Researcher: What surface does this antibody Fv cover on its target, the bacterial large ribosomal subunit protein uL22?

The target: MPALARAVARHVRMTPRKVGYVALPLRKQTVAAALVQLSVTNRRAAKPLVKLLASAFANARQRHPELREEDVIISKLVADEGPRWKRFRAAAFGRAAPILKRTTHITVELEKKP

The starting design: VH: QVQLVQSGAEVKKPGASVKVSCKASGYNLLLYEMNWVRQAPGQGLEWMGWITAVEDRTNYAQKVQGRVTMTADTSTSTAYMDLRSLRSDDTAVYYCARAIGYHPGNAMDVWGQGTTVTVSS VL: DIVMTQTPLSLSVTPGQPASISCKSSQSVLYNGTDTLLYWYLQKPGQPPQLLIYKASNRFSGVPDRFSGSGSGTDFTLKISRVEAEDVGIYYCMQGLQSPYTFGQGTKVEIK

Modelled complex:
Amino acid sequence: MPALARAVARHVRMTPRKVGYVALPLRKQTVAAALVQLSVTNRRAAKPLVKLLASAFANARQRHPELREEDVIISKLVADEGPRWKRFRAAAFGRAAPILKRTTHITVELEKKP
Amino acid sequence: QVQLVQSGAEVKKPGASVKVSCKASGYNLLLYEMNWVRQAPGQGLEWMGWITAVEDRTNYAQKVQGRVTMTADTSTSTAYMDLRSLRSDDTAVYYCARAIGYHPGNAMDVWGQGTTVTVSS
Amino acid sequence: DIVMTQTPLSLSVTPGQPASISCKSSQSVLYNGTDTLLYWYLQKPGQPPQLLIYKASNRFSGVPDRFSGSGSGTDFTLKISRVEAEDVGIYYCMQGLQSPYTFGQGTKVEIK
């Protein structure tokens, strides 16, 4: 079945594992229930996930304006590794030492509740 | 089920400010725009602006730019419209109205009951 | 600003007869070549406005099928095939293409 709506957040500046931890319990939940859970989640990944769900639901409502958030489930929510960003910190002898910072691409797909 | 309930009528003097509340129930405030529309006595509808709670972004009509602040408190599911430096021509019924989705100029599908603000000397 | 002009401003209709309201915009309200961001609202006496038609021609949920919207470009029409007592009020068109979003002046519909 094709998804009702889809959205992607690219280049999220945290690791896929950290995002995945917050995302795991949201799968197969309604958008309504997922937002309630995220509202009480004290993790950095909560805010990008709220924005992503809101974006995906808005995409669904563009085509189905009477759709309610309790009628829509999260059929896919995955965190994939994105490109790494090079950062530098001070090192001995006036040099800078590189640090690689990981990023995450988050994909959500929504389906109408059966 | 989906319902917007606004604060009660206000009487103000010129130069004062007013803050109208709009409590949303039956839906998550984060998923929709909240618009504010006013109607002066015997007049038509005038759009004042909107706020998106998820990005904390606002868009105000130029006529009220600089005098209006729209906010949203997701923990209480309540939107607010604060209008400052009131003038007699701000006398109106003020409505909150949620928009169908995150689309430029979306249809306002649910409206509050309105809040009468009277500005008189 | 996009100016929305409604005609007539007042309409007195015998029950059971049709009514037609025109709305003209000062420029096209077509978004991305696909969506016409034109909306119709009814404000019954003593009530807030309620949505009737979205995107020019789509009837909103719970709106009787005697209401229909049509038009494209800058010319739009709301028709009521048989006016009933509950249809009394002021009808507004609204454009949603660009800020500030603007309403027509309103058309008062009453029963004679």
């Amino acid at each position: 079945m094709p998804a009702l709506a889809r959205a992607v957040a690219r280049h999220v500046r945290m690791t896929p594992r950290k995002v995945g931890y917050v995302a795991l319990p949201l799968r197969k939940q309604t958008v309504a229930a997922a937002l309630v859970q995220l509202s009480v989640t004290n993790r950095r990944a909560a805010k990008p996930l709220v924005k992503l769900l809101a974006s995906a639901f808005a995409n669904a409502r563009q085509r189905h304006p009477e759709l309610r958030e309790e009628d829509v489930i999260i059929s896919k929510l995955v965190a994939d590794e994105g490109p790494r960003w090079k950062r530098f910190r001070a090192a001995a002898f006036g040099r800078a030492a590189p640090i690689l910072k990981r990023t995450t691409h988050i994909t959500v797909e929504l389906e109408k509740k059966p | 089920q989906v319902q917007l309930v606004q604060s009660g009528a206000e009487v103000k003097k010129p130069g004062a400010s007013v803050k109208v509340s709009c409590k949303a129930s039956g839906y998550n405030l984060l998923l929709y725009e909240m618009n504010w529309v006013r109607q002066a006595p015997g007049q038509g509808l005038e759009w004042m602006g909107w706020i998106t709670a998820v990005e904390d972004r606002t868009n105000y009509a130029q006529k009220v730019q600089g005098r209006v602040t729209m906010t949203a408190d997701t923990s209480t599911s309540t939107a607010y419209m604060d209008l400052r430096s009131l003038r007699s021509d701000d006398t109106a019924v003020y409505y909150c109205a949620r928009a169908i989705g995150y689309h430029p100029g979306n249809a306002m599908d649910v409206w509050g009951q309105g809040t009468t603000v009277t500005v008189s000397s | 600003d996009i100016v929305m002009t409604q005609t007539p401003l007042s309409l007195s209709v015998t029950p059971g007869q049709p009514a037609s309201i025109s709305c003209k915009s000062s420029q096209s309200v077509l978004y991305n070549g696909t969506d016409t961001l034109l909306y119709w609202y009814l404000q019954k006496p003593g009530q807030p406005p309620q949505l009737l038609i979205y995107k020019a021609s789509n009837r909103f949920s719970g709106v009787p099928d005697r209401f229909s919207g049509s038009g494209s470009g800058t010319d739009f029409t709301l028709k009521i095939s048989r006016v009933e007592a509950e249809d009394v009020g002021i009808y507004y068109c609204m454009q949603g293409l660009q800020s500030p979003y603007t309403f027509g002046q309103g058309t008062k519909v009453e029963i004679k």

Modeller: A helical face and the loop that follows it. Numbering each chain sequentially, heavy Leu31 rests on a hydrophobic patch that includes target Leu35, Ala54 and Phe57. Heavy Tyr32 and CDR-H3 gather around target Arg61, and the light chain meets target Gln62 and Pro65. All structures and binding outcomes here are computed, not measured.

Researcher: What happens with tyrosine in place of heavy Asp109 and alanine in place of light Ser61?

Modeller: The aspartate forms a salt bridge with target Arg61, and the serine grazes target Glu66. This candidate comes out behind the starting design in the prediction, with no reliable binding pose. Losing the charge pair is a plausible cause, though neither mutation is tested alone.

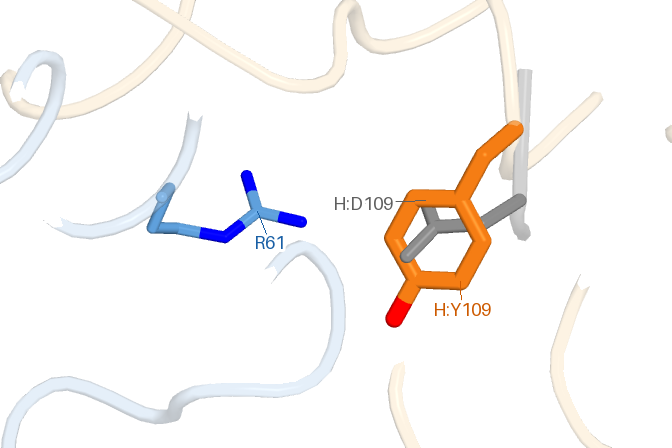
Tyrosine in place of heavy Asp109 near target Arg61, with the old side chain gray, the new one orange and the target blue. Throughout, dashed lines are the polar contacts of just the one model drawn; the text goes by what most predictions agree on, which may be fewer bonds.

Researcher: And glycine in place of heavy Ala99, with phenylalanine in place of heavy Ile100?

Modeller: The alanine only brushes target Arg61, while the isoleucine lies against target Arg61 and Pro65. Computed binding goes up, and both mutations are kept. The new residues have the same partners, although heavy Tyr102 loses contact with target Ala54. The ring may fit that surface better, or glycine may let the loop settle.

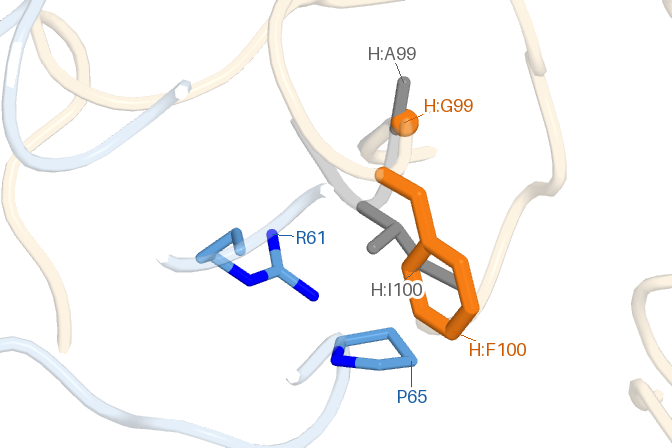
Phenylalanine in place of heavy Ile100 and glycine in place of heavy Ala99, with target Arg61 and Pro65.

Researcher: What about asparagine in place of heavy Glu55?

Modeller: The glutamate, in CDR-H2, leans on target Lys51. Against the best design so far, the predicted effect is negative, so glutamate stays. Asparagine finds no lasting contact, and heavy Asn28 leaves target Leu35, though heavy Leu30 gains target Val50. A negative charge probably suits the neighboring lysine.

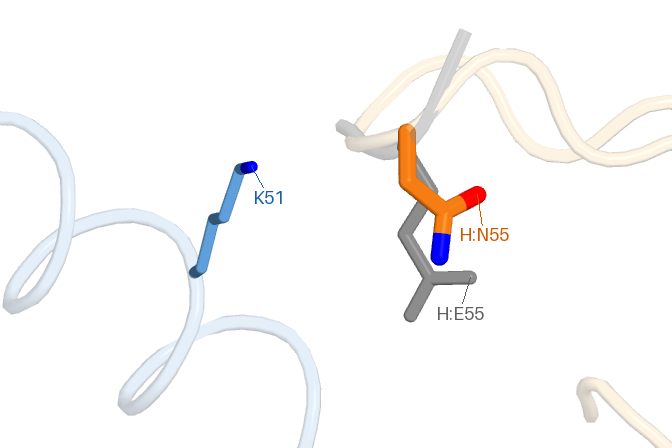
Asparagine in place of heavy Glu55, with target Lys51.

Researcher: Tryptophan in place of heavy Tyr32, plus methionine in place of heavy Val54?

Modeller: The tyrosine sits against target Phe57 and Arg61 and hydrogen-bonds to target Glu69. The valine covers target Val50, Lys51 and Ala54. This candidate is expected to be a much weaker binder and is dropped. Its placement is uncertain, but either larger side chain could crowd the helix, and tryptophan lacks tyrosine's hydroxyl.

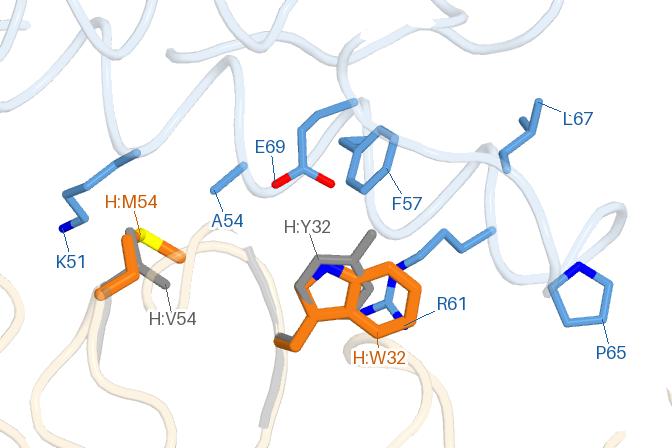
Tryptophan in place of heavy Tyr32 and methionine in place of heavy Val54, with target residues including Ala54, Phe57 and Glu69.

Researcher: How about lysine in place of heavy Tyr32 and aspartate in place of heavy Gly99?

Modeller: The tyrosine has those same partners, and the glycine lightly touches target Arg61. Computed binding goes down sharply, no convincing pose emerges, and neither mutation is kept. Although the charges look complementary to target Glu69 and Arg61, burying them while losing the aromatic ring may cost too much.

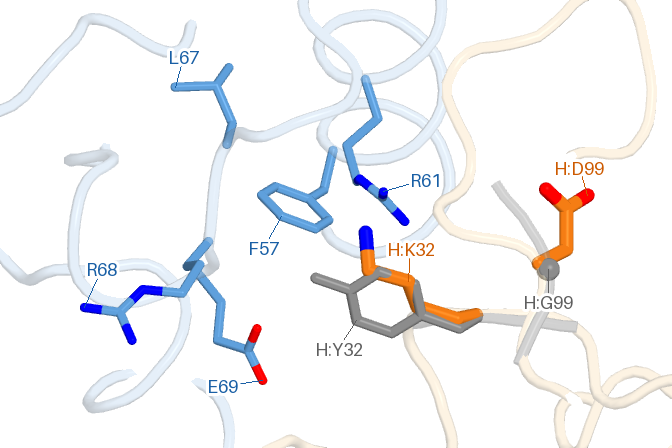
Lysine in place of heavy Tyr32 and aspartate in place of heavy Gly99, overlaid on the earlier design's pose near target Phe57, Arg61 and Glu69.

Researcher: What of threonine in place of heavy Asn106 and leucine in place of light Phe60?

Modeller: The asparagine has no consistent target partner, and the phenylalanine, in CDR-L2, rests on target Glu66. The pair comes out ahead in the prediction and is carried forward. Leucine keeps that contact, heavy Phe100 also reaches target Glu66, and the heavy Gly101 backbone gains a hydrogen bond to target Arg61. Perhaps the smaller leucine lets CDR-H3 seat more closely.

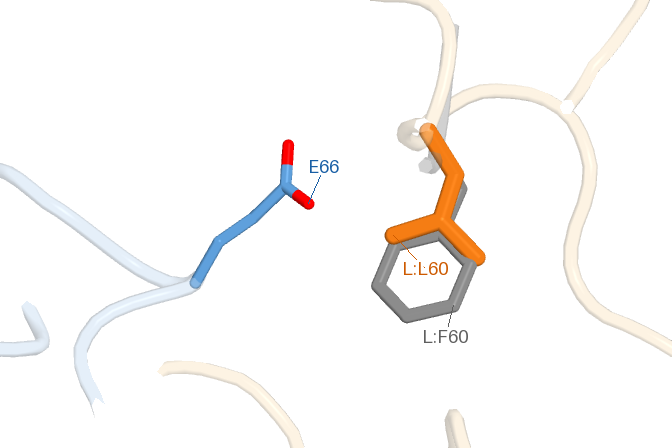
Leucine in place of light Phe60, with target Glu66.

Researcher: Aspartate in place of heavy Asn28, together with proline in place of heavy Gly101?

Modeller: The asparagine touches target Leu35 and hydrogen-bonds through its backbone to target Glu69, while the glycine makes its backbone bond to target Arg61. The predicted effect is strongly negative, and both are discarded. There is no trustworthy pose to inspect. Proline may distort the loop, or aspartate may repel target Glu69.

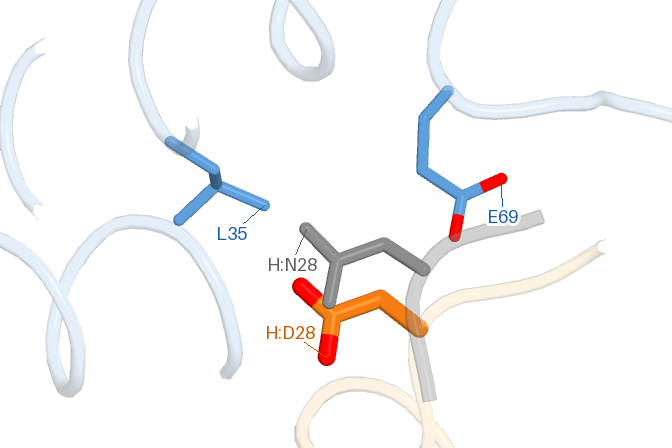
Aspartate in place of heavy Asn28, with target Leu35 and Glu69.

Researcher: And aspartate in place of heavy Thr52, with alanine in place of heavy Val54?

Modeller: The threonine makes no stable target contact, and the valine lies on target Lys51 and Ala54. Computed binding is essentially unchanged, so the best design so far stands. Aspartate finds no partner, alanine just skims the valine's partners, and heavy Leu30 settles on target Val50. The valine's bulk seems dispensable in this combination.

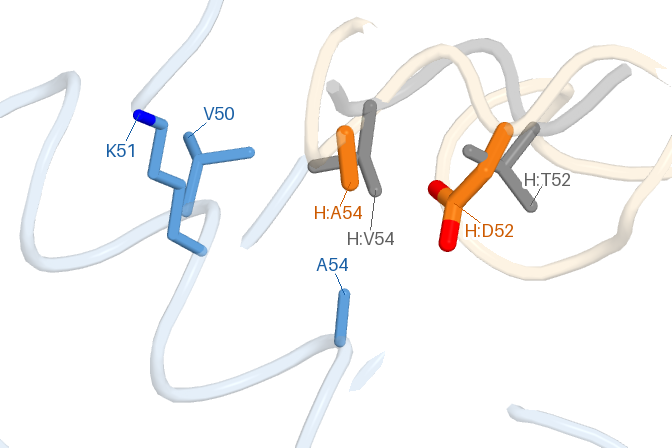
Alanine in place of heavy Val54 and aspartate in place of heavy Thr52, with target Val50, Lys51 and Ala54.

Researcher: What does phenylalanine in place of light Leu60 do alone?

Modeller: It reverses an earlier mutation, removing the leucine that rests on target Glu66. The candidate comes out behind in the prediction, so leucine stays. The ring contacts target Pro65 instead. Heavy Glu55 picks up target Lys51, but heavy Phe100 loses target Glu66 and heavy Gly101 loses its bond to target Arg61. Since heavy Thr106 is still present, leucine appears to be what supports those CDR-H3 contacts.

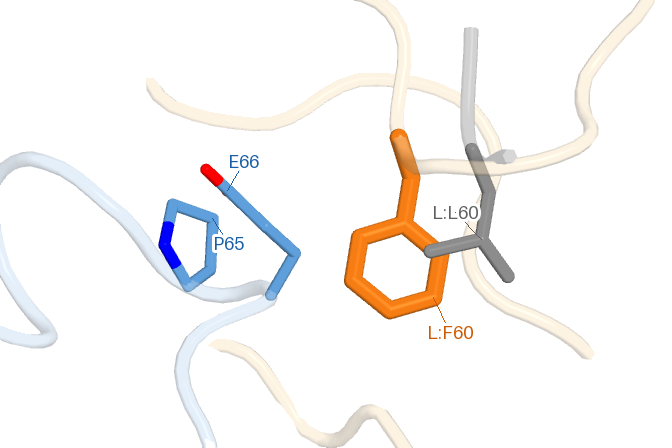
Phenylalanine in place of light Leu60, with target Pro65 and Glu66.

Researcher: Alanine in place of heavy Leu30, and arginine in place of light Tyr54?

Modeller: The leucine grazes target Val50 and Ala54, and the framework tyrosine lies against target Pro65. Expected binding is far weaker, so neither is adopted. Both replacements keep those contacts and heavy Glu55 gains target Lys51, but heavy Val54 loses target Ala54 and light Leu60 loses target Glu66. Aromatic rings often suit proline, so arginine may be a poor substitute, though the alanine could share the blame.

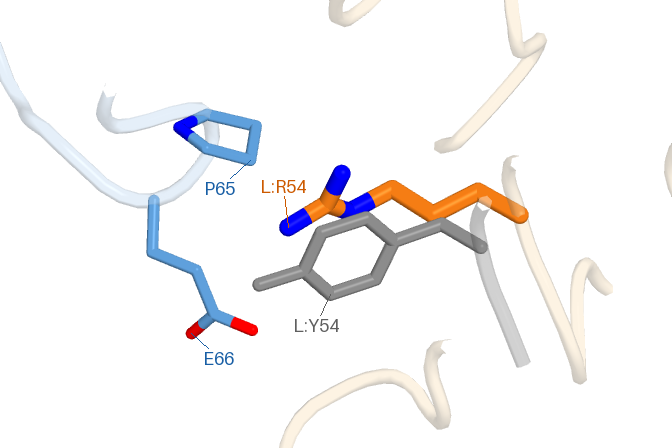
Arginine in place of light Tyr54, with target Pro65 and Glu66.

Researcher: How about serine in place of heavy Tyr102?

Modeller: This CDR-H3 tyrosine rests on target Ala58. The predicted effect is positive, and serine is carried forward. It hydrogen-bonds to the backbone of target Ala58 and nestles against that residue and target Arg61 and Gln62. A short polar side chain can probably approach the helix more closely than the ring can.

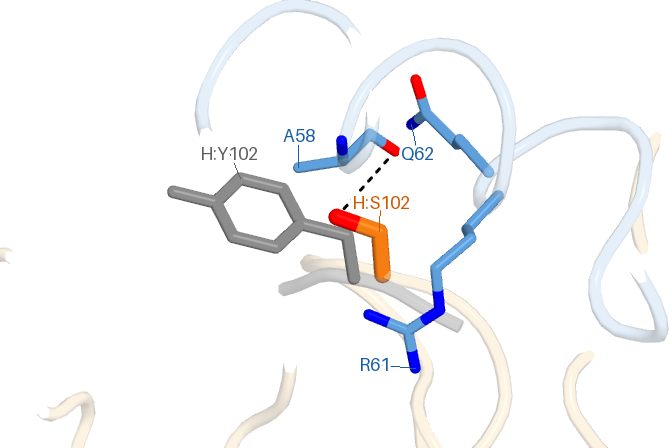
Serine in place of heavy Tyr102, with target Ala58, Arg61 and Gln62.

Researcher: Tyrosine in place of heavy Gly99, with tryptophan in place of heavy Ser102?

Modeller: The glycine's backbone now hydrogen-bonds to target Arg61, and the serine has the contacts just described. This candidate falls far behind in the prediction and is set aside. It has no dependable pose, but the loop likely lacks room for one or both rings.

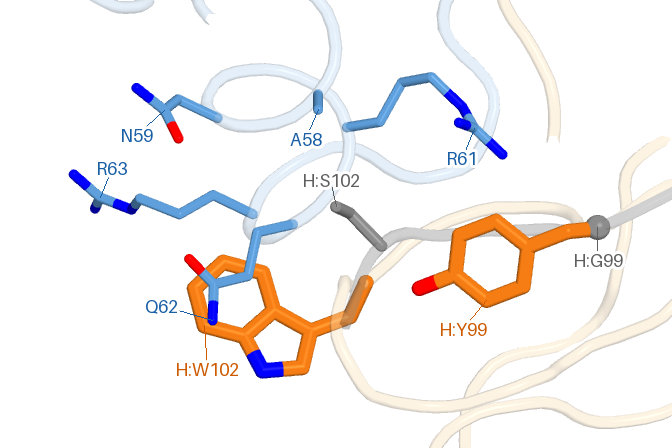
Tryptophan in place of heavy Ser102 and tyrosine in place of heavy Gly99, overlaid on the earlier design's pose near target Ala58, Arg61 and Gln62.

Researcher: What about phenylalanine in place of heavy Leu30 and glutamate in place of light Lys55?

Modeller: The leucine skims target Val50 and Ala54, and the lysine hydrogen-bonds to the backbone of target Gln62. Computed binding goes down, so both are dropped. Phenylalanine presses on target Val50, heavy Asn28 regains target Leu35, and light Ser61 bonds to target Glu66. However, glutamate holds no contact, and heavy Ser102 slips off target Arg61. Losing lysine's hydrogen bond may outweigh the gains.

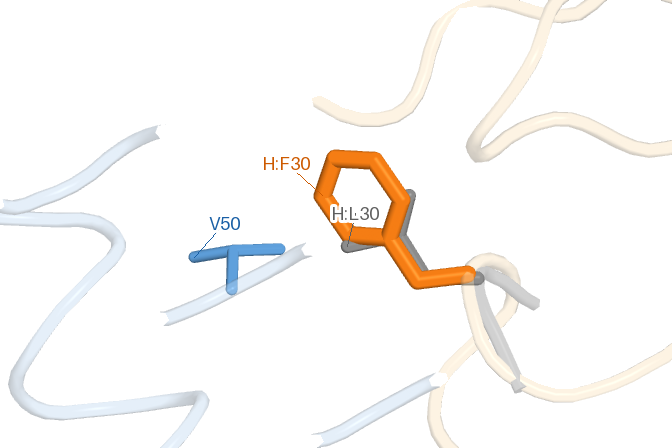
Phenylalanine in place of heavy Leu30, with target Val50.

Researcher: And tyrosine in place of heavy Leu30?

Modeller: Again the leucine makes only glancing contact with target Val50 and Ala54. The candidate is expected to be a weaker binder, and leucine stays. Tyrosine sits more fully against both residues, so the contacts do not explain the result.

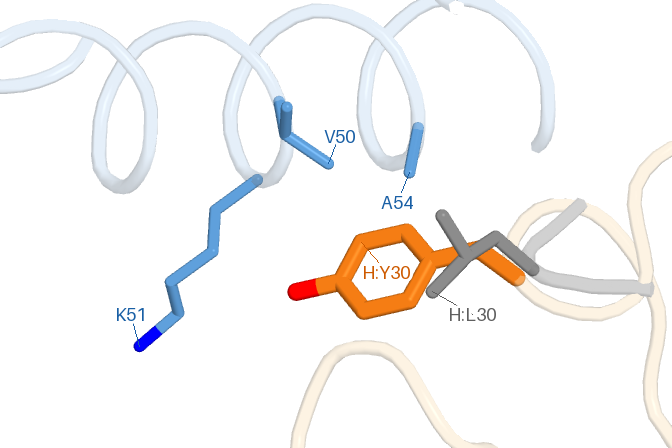
Tyrosine in place of heavy Leu30, with target Val50, Lys51 and Ala54.

Researcher: Which design is best overall?

Modeller: The one carrying heavy Gly99, Phe100, Ser102 and Thr106 with light Leu60. It is predicted to bind far better than the starting design, and its interface is modelled with confidence.

Its sequence: VH: QVQLVQSGAEVKKPGASVKVSCKASGYNLLLYEMNWVRQAPGQGLEWMGWITAVEDRTNYAQKVQGRVTMTADTSTSTAYMDLRSLRSDDTAVYYCARGFGSHPGTAMDVWGQGTTVTVSS VL: DIVMTQTPLSLSVTPGQPASISCKSSQSVLYNGTDTLLYWYLQKPGQPPQLLIYKASNRLSGVPDRFSGSGSGTDFTLKISRVEAEDVGIYYCMQGLQSPYTFGQGTKVEIK

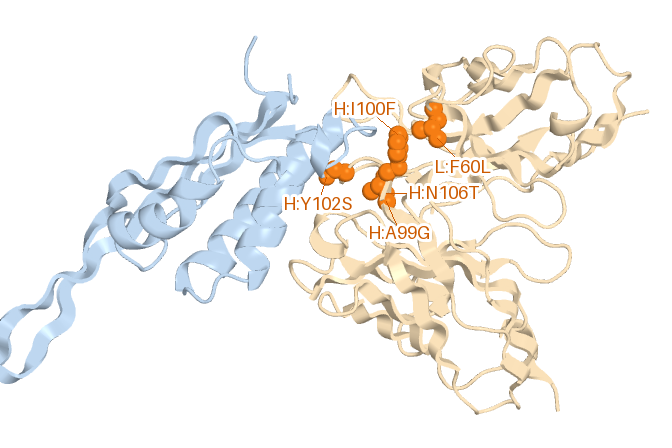
The whole final complex, with the target pale blue, the binder pale orange and the side chains that differ from the start as orange spheres.

Researcher: So what does this target want from a binder?

Modeller: The predictions favor a compact CDR-H3 around target Arg61: glycines at heavy 99 and 101 offering backbone hydrogen bonds, and a small polar serine at heavy 102. In CDR-H1, they favor keeping hydrophobic heavy Leu31 and aromatic heavy Tyr32 against target Phe57, with the hydroxyl reaching target Glu69. Target Pro65 and Glu66 suit rings at heavy 100 and light 54, beside leucine rather than phenylalanine at light 60.

They disfavor rings at heavy 30 and losing the acid at heavy 55. On the less certain evidence of paired mutations, they also argue against replacing heavy Tyr32, heavy Asp109, light Tyr54 or light Lys55, and against putting bulk or proline into the small CDR-H3 positions.